Designing a nanobody against a winged helix-turn-helix regulator

The target is a winged helix-turn-helix transcriptional regulator from Micrococcales, or possibly one domain of it.

Target sequence: MLVLLALGERSRRWGELRREVEGISEKMLASTLRTLADDGLVLREAQPTIPPRVDYRLTELGHEVSARLVPLMDLVMDVTEDTSPLASRRP

The site is mostly helical. It includes the target's first helix and following loop, from L2 to S11, the nearby E20, and a long helical stretch from E60 to E81. Nonpolar residues such as L5, V70 and M73 lie among acidic ones such as E9, E64 and D74.

The binder is a nanobody of 115 residues, numbered sequentially along the chain rather than by an antibody scheme.

Starting binder: QVQLQESGGGLVQPGGSLRLSCAASGSTSSIGFMGWYRQPPGKQREWVATIAADGFIVYADSVKGRFAISRDNAKNTVYLQMNDLKPEDTAVYYCNAYRGFRSSWGQGTQVTVSS

Structure prediction before any mutation:
Amino acid sequence: MLVLLALGERSRRWGELRREVEGISEKMLASTLRTLADDGLVLREAQPTIPPRVDYRLTELGHEVSARLVPLMDLVMDVTEDTSPLASRRP
Amino acid sequence: QVQLQESGGGLVQPGGSLRLSCAASGSTSSIGFMGWYRQPPGKQREWVATIAADGFIVYADSVKGRFAISRDNAKNTVYLQMNDLKPEDTAVYYCNAYRGFRSSWGQGTQVTVSS
């Protein structure tokens, strides 16, 4: 979910994805990107440079899934907040 | 930190057209993607259309061919041109801006399609 949402914003390189998805391991990121590509949600674009550069972006289906996740992500964030609504994340 | 203001809603007859606008203000950081969602009377909010920062566009099946989304990145403004409106398009339309795993939502603009 988080990798899809990060790529919904713009195409990203490996290092950018790792920074954007805090705490994700290299192994988990590689596995996730492989799965998303196999499922047709992510496109891996290799650049013909030296050293080679790889960009990841969403496919059309990937964008549809990402967009439908937005309200769900908002709901998940609200539910997983501490049970202190009076003092929750208000400044 | 982004504030969104929708405009352009109203009452229109079936087959008519409306153009919604959503102006973003506040934080000047780049907005990732923007989109439109709608909440029909007594129903849950549903996705309508999305435009990514790079201009990629995707629509829900129910509006394909009738609605057109566009974005002016210099003005941080998103538009929804709605053509061939039907009674089932009646809803409160919400603009969304997404960046860094956080959403900003507008207050919504009412679109009513009634003969």
């Amino acid at each position: 979910m988080l990798v899809l949402l990060a790529l919904g914003e713009r195409s990203r390189r490996w290092g950018e994805l790792r920074r954007e998805v805090e705490g994700i391991s290299e192994k988990m990121l590689a596995s996730t990107l492989r799965t998303l590509a196999d499922d047709g949600l992510v496109l891996r674009e290799a650049q013909p440079t030296i050293p080679p550069r790889v960009d990841y972006r969403l496919t059309e289906l990937g964008h549809e899934v990402s967009a439908r996740l937005v309200p769900l992500m908002d709901l998940v964030m609200d539910v997983t907040e501490d049970t202190s609504p009076l003092a929750s994340r208000r400044p | 930190q982004v504030q969104l203001q929708e405009s352009g809603g109203g009452l229109v007859q079936p087959g008519g057209s409306l153009r919604l606008s959503c102006a973003a203000s506040g934080s000047t950081s780049s907005i990732g993607f923007m989109g439109w969602y709608r909440q029909p009377p007594g129903k849950q909010r549903e996705w309508v259309a999305t435009i990514a920062a790079d201009g990629f566009i995707v629509y829900a099946d129910s509006v394909k061919g009738r609605f057109a989304i566009s974005r002016d990145n210099a003005k941080n403004t998103v538009y929804l041109q709605m053509n061939d409106l039907k009674p089932e398009d009646t809803a409160v339309y919400y603009c969304n801006a997404y960046r860094g795993f956080r959403s900003s939502w507008g207050q919504g603009t009412q679109v009513t399609v009634s003969s």

At the outset, the binder's CDR1 meets the target's G8 and E9, CDR2 lies against E60, H63 and E64, and CDR3 reaches L5, E9 and D74. Framework residues cover the target from E64 to D74. The structures here are computed, not measured, so read every effect on binding as a prediction. Each design adds mutations to the best binder so far, called the parent, and is compared with it.

We begin with F56Y in CDR2, and the complex is predicted to be about as tight as the parent's. The binder's F56 rests against the target's E60 and H63. Tyrosine keeps the contact with H63 but not E60, and its added hydroxyl finds no hydrogen-bond partner. The starting binder remains the parent.

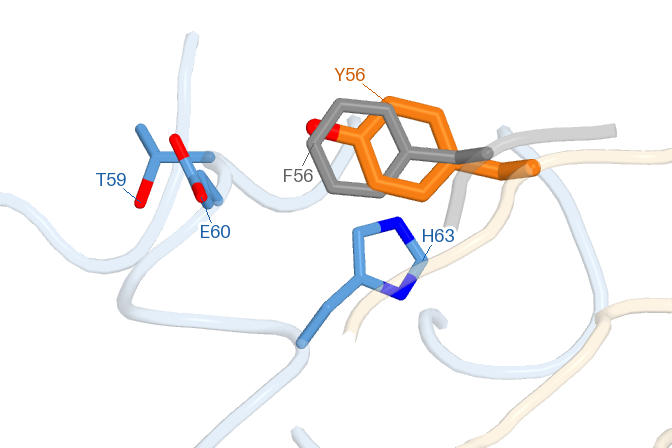
F56Y near the target's T59, E60 and H63, with the old side chain in gray, the new one in orange and target residues in blue. In every panel, a dashed line is a polar contact in that particular model; some don't hold up in repeat predictions, and the text doesn't count them.

F56H+R102E is classed as reducing predicted affinity. In the parent, F56 lies on the target's E60 and H63, while R102 in CDR3 grazes M77. The variant cannot be placed reliably on the target, so its contacts are unknown. A smaller, more polar ring might pack less well, and a glutamate might be unwelcome near an acidic helix, but we cannot separate these effects. Neither mutation is kept.

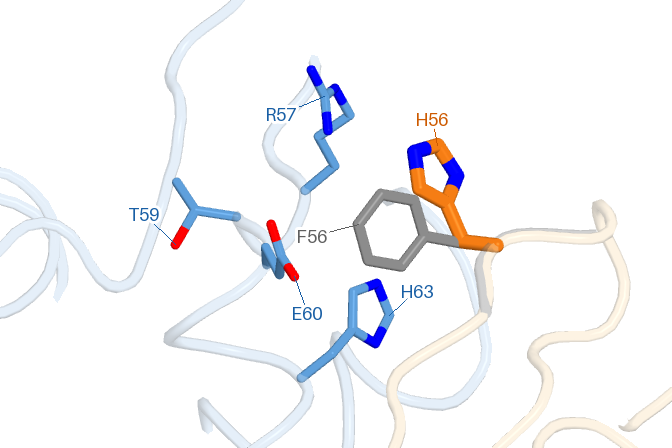
F56H, with the variant laid onto the parent's pose, beside the target's R57, T59, E60 and H63.

When A53G+Y98F is modeled, the complex is stabilized. In CDR2, A53 only brushes the target's E9, whereas G53 forms a backbone-to-backbone hydrogen bond with it, perhaps because glycine lets the loop approach more closely. In CDR3, F98 keeps the tyrosine's contacts with the target's L5 and V70 and adds M73. A ring without a hydroxyl plausibly suits that nonpolar patch. The binder's Y37 also gains contact with the target's V70. Either mutation could account for the gain, and both pass into the new parent.

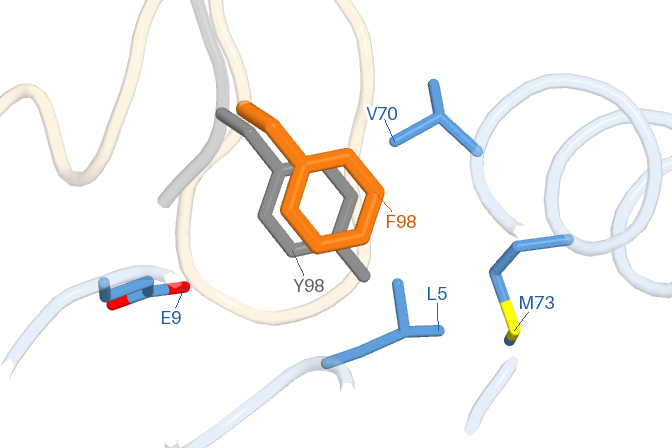
Y98F among the target's L5, E9, V70 and M73.

With D54W, the binder is expected to bind far less tightly. D54 in CDR2 makes only glancing contact with the target's E9 and R57, and the tryptophan variant yields no trustworthy pose. A bulky indole may not fit beside the backbone hydrogen bond made by the binder's G53, though we have no contacts with which to check this. The parent is unchanged.

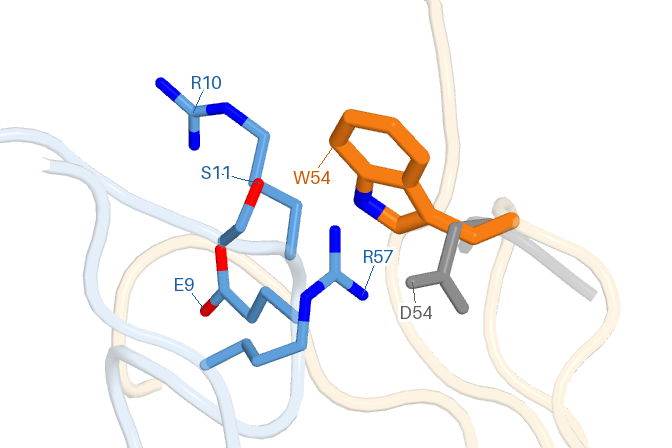
D54W, with the variant laid onto the parent's pose, near the target's E9, R10, S11 and R57.

The D54Q complex is predicted to be weaker than the parent's. Glutamine reaches further than aspartate, lying against the target's R10 and H63 and hydrogen bonding to H63, but the whole binder shifts. Its R45 gains a salt bridge to the target's D78, and its W47 and V58 find new packing. Meanwhile its Y37 loses the target's V70 and the hydrogen bond to the A67 backbone, and W47 leaves E64. Both replacements at 54 are larger and uncharged, so size or charge could matter. D54 stays.

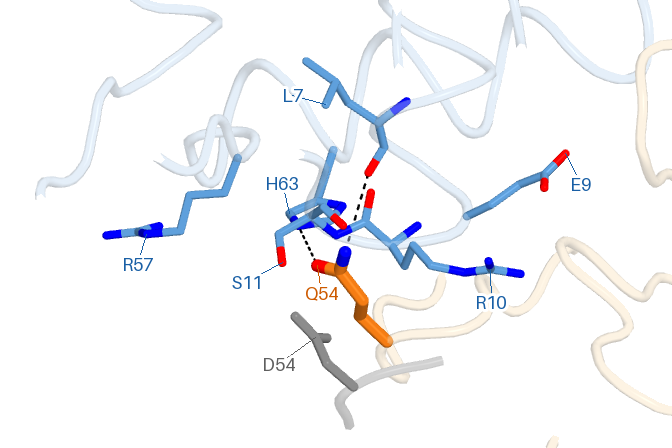
D54Q with the target's L7, E9, R10, S11, R57 and H63.

For F98V+F101I, the predicted effect is a loss of affinity. Valine at 98 hardly reaches the target's L5 and V70 and no longer meets M73. Isoleucine at 101 holds on to the target's L2, L5 and A6 but gives up E20 and M73. The binder's F33 changes partners, and its G53 loses the hydrogen bond to the target's E9. The smaller side chains probably underfill the patch, although the pair does not tell us which matters more. Both phenylalanines are retained.

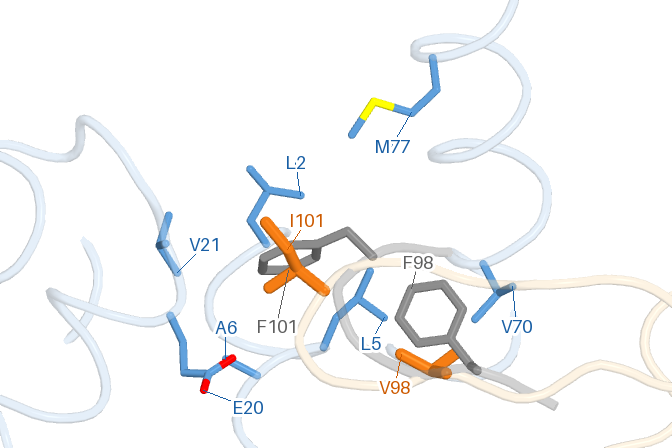
F98V+F101I near the target's L2, L5, A6, E20, V21, V70 and M77.

Modeling F56Y on the current parent leaves the stability of the complex about the same. This time tyrosine lies against the target's E60 and H63 just as phenylalanine does, suggesting that the shared ring is what counts. The mutation is not adopted.

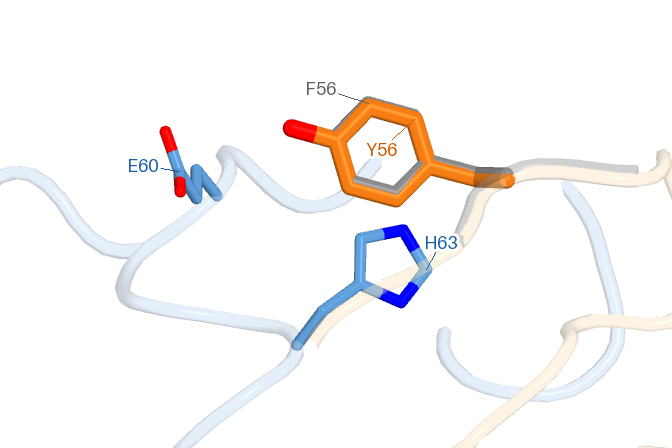
F56Y beside the target's E60 and H63.

G32R+V58Y is expected to loosen binding. In CDR1, G32 scarcely meets the target's E9, while arginine forms salt bridges with E9 and E20 but also approaches the positive R12. In CDR2, tyrosine hydrogen bonds to the target's H63 but lacks the valine's contact with E64. The binder's R102 and S103 gain polar contacts, yet its F56 comes away from the target's E60 and H63. Charge repulsion or disturbed CDR2 packing may outweigh the new bonds. Both mutations are dropped.

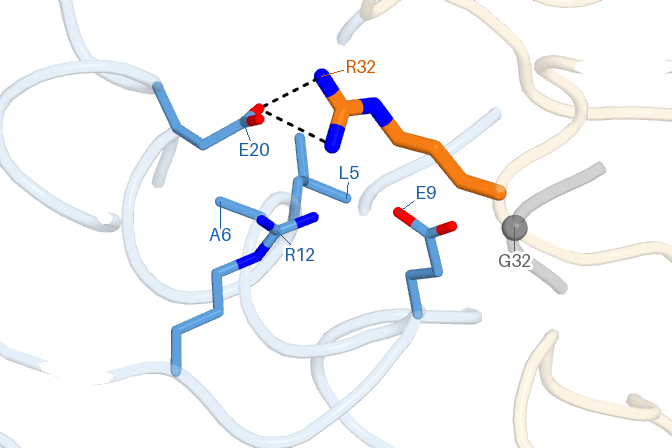
G32R among the target's L5, A6, E9, R12 and E20.

The F33K variant is predicted to form a tighter complex than the parent. F33 in CDR1 lies against the target's G8, E9 and V70. Lysine keeps G8 and hydrogen bonds to the target's S66, while the binder's W105 gains packing against the target's P71. A flexible chain with a charged tip can pack and donate a hydrogen bond at once. Its charge may also suit the acidic surroundings, although no salt bridge appears. This design becomes the parent.

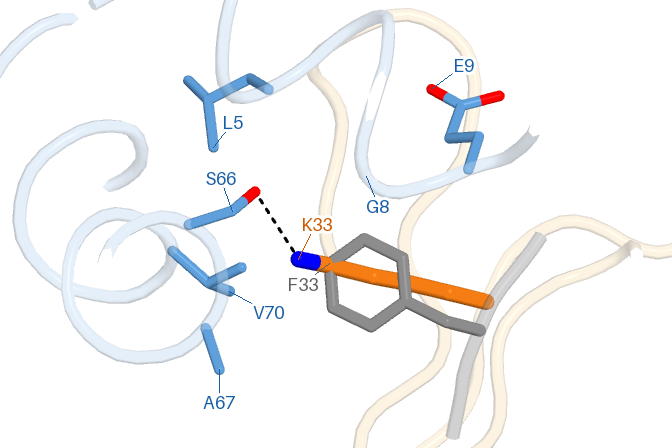
F33K with the target's L5, G8, E9, S66, A67 and V70.

V58Y on its own is classed as sharply reducing predicted affinity. Valine sits against the target's H63 and E64, whereas tyrosine lies on E60 and H63 and hydrogen bonds to H63. The binder's F56 loses the target's E60, and its K33 loses G8 and S66. F56 loses packing in both designs containing Y58, which suggests that the large ring crowds its neighbor. V58 stays.

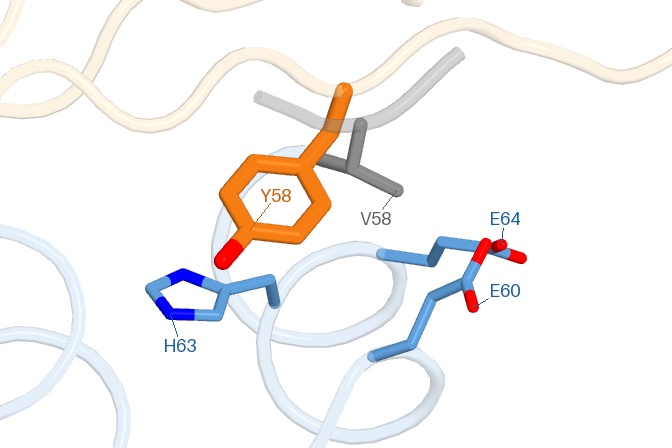
V58Y beside the target's E60, H63 and E64.

In the model of S103Y, the complex is greatly destabilized. S103 in CDR3 hydrogen bonds to the target's D74. Tyrosine instead bonds to the backbone of M73 and D74 and lies against those residues and M77. The binder's W105 gains the target's V70, but its F98 loses V70 and M73, and its V58 loses E64. The new ring seems to make its contacts by displacing F98 from the nonpolar patch, so a mutation must be judged by its neighbors' contacts too. The serine is kept.

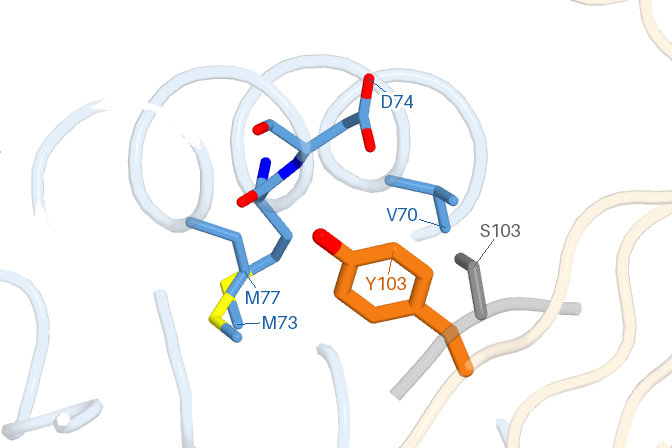
S103Y against the target's V70, M73, D74 and M77.

With R99V, we expect weaker binding. R99 in CDR3 lies against the target's E9, while valine makes no lasting contact with the target. The likely cost is the loss of both reach and positive charge beside a glutamate. The parent keeps R99.

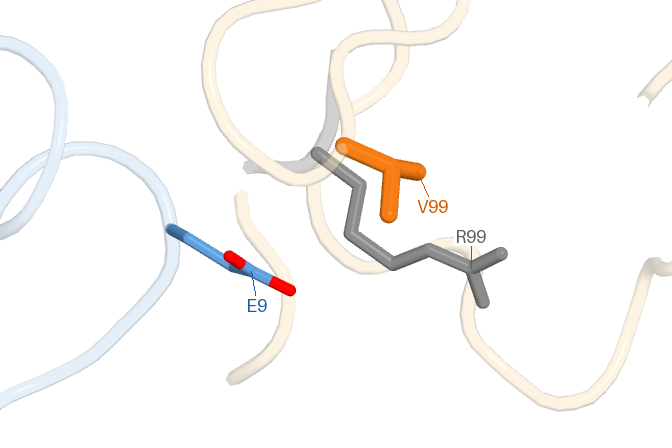
R99V near the target's E9.

The complex with the G100H variant is predicted to be tighter than the parent's. G100 in CDR3 hydrogen bonds to the target's E9 through its backbone. Histidine preserves that bond and adds one to the target's E20, a natural partner for an imidazole NH. The benefit probably comes from adding a contact without giving any up. G100H is carried into the new parent.

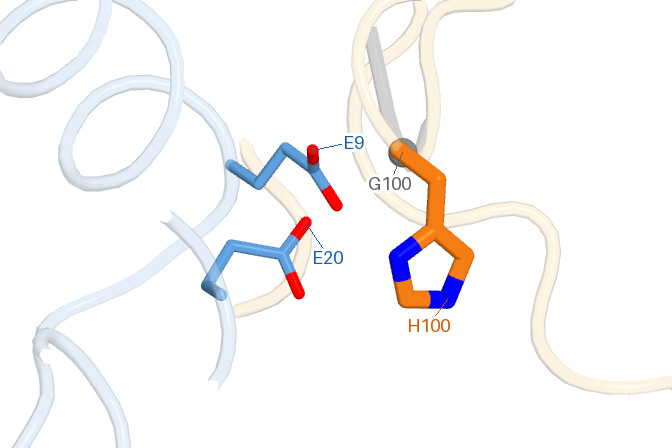
G100H with the target's E9 and E20.

F56Y, now alongside the binder's K33 and H100, is classed as roughly neutral for predicted affinity. Either ring rests on the target's E60 and H63, and the hydroxyl again makes no hydrogen bond to the target. The parent keeps F56.

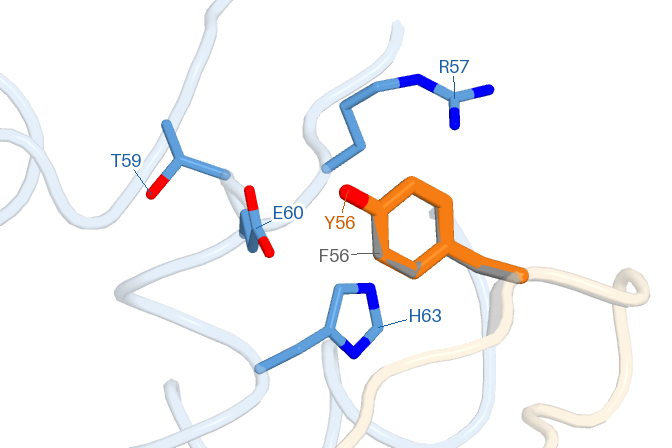
F56Y near the target's R57, T59, E60 and H63.

When S30D is modeled, the complex is essentially unaffected. Neither serine nor aspartate at this CDR1 position makes sustained contact with the target, so the added charge is presumably too distant to matter. The mutation is not carried forward.

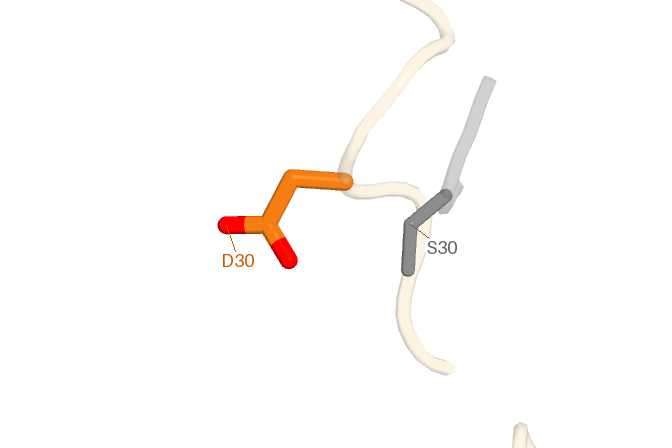
S30D, with no target residue close enough to be drawn.

With F56Y+N96L, the binder is expected to bind about as tightly as the parent. Y56 again lies on the target's E60 and H63. Leucine at the base of CDR3 settles against the target's V70, which N96 only skims. The binder's H100 gains packing against the target's E20, but its W105 loses P71, and these changes may offset one another. The parent stands.

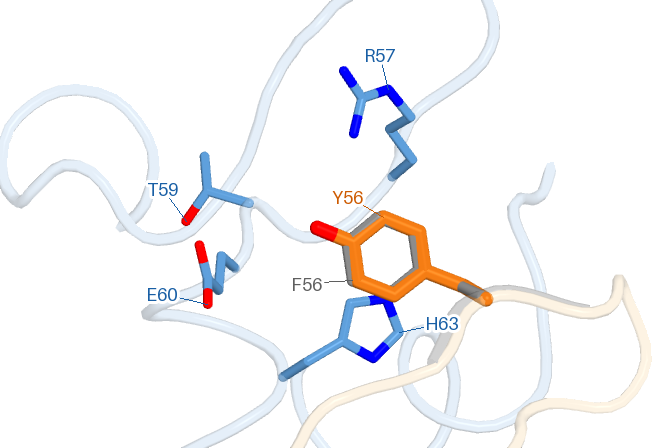
F56Y beside the target's R57, T59, E60 and H63.

The best design overall carries F33K+A53G+Y98F+G100H. It is predicted to bind far better than the starting binder, with moderate confidence in the modeled interface.

Final binder: QVQLQESGGGLVQPGGSLRLSCAASGSTSSIGKMGWYRQPPGKQREWVATIAGDGFIVYADSVKGRFAISRDNAKNTVYLQMNDLKPEDTAVYYCNAFRHFRSSWGQGTQVTVSS

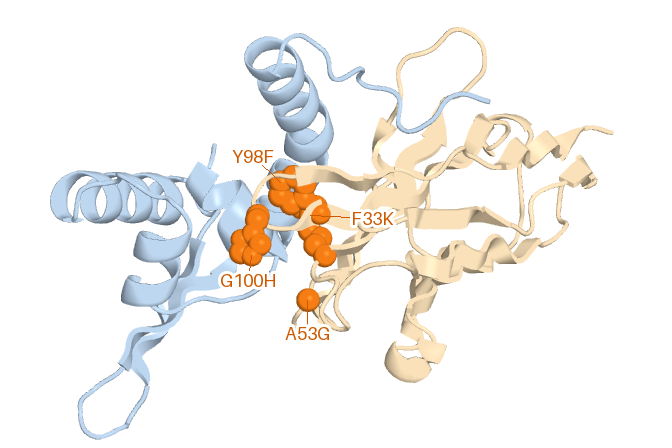
The whole final complex, with the target in pale blue, the binder in pale orange and side chains that differ from the start as orange spheres.

What does this target want from a binder? The predictions favor aromatic rings at binder positions 98 and 101, covering the nonpolar patch formed by the target's L2, L5, A6, V70 and M73. Around the target's E9 and E20, they favor hydrogen-bond donors and positive side chains in particular places: the G53 backbone, H100, R99 and K33. In the final model, the binder's K33 lies against the target's G8 and E9 without its earlier bond to S66, so that bond is uncertain.

Along the target's long helix, the predictions favor phenylalanine or tyrosine at binder position 56, a compact valine at 58, and a small polar serine at 103 facing the target's D74. The binder's Y37, W47 and W105 supply framework contacts from the target's E64 to D74, though they are never varied here. In the final model, the binder's K64 and R102 also form salt bridges with the target's E60 and E81, respectively.

The predictions argue against larger, uncharged replacements for the binder's D54, tyrosine at 58 or 103, valine at 99, and shrinking 98 and 101 together. Above all, they favor new contacts that leave the existing pose and neighboring packing intact.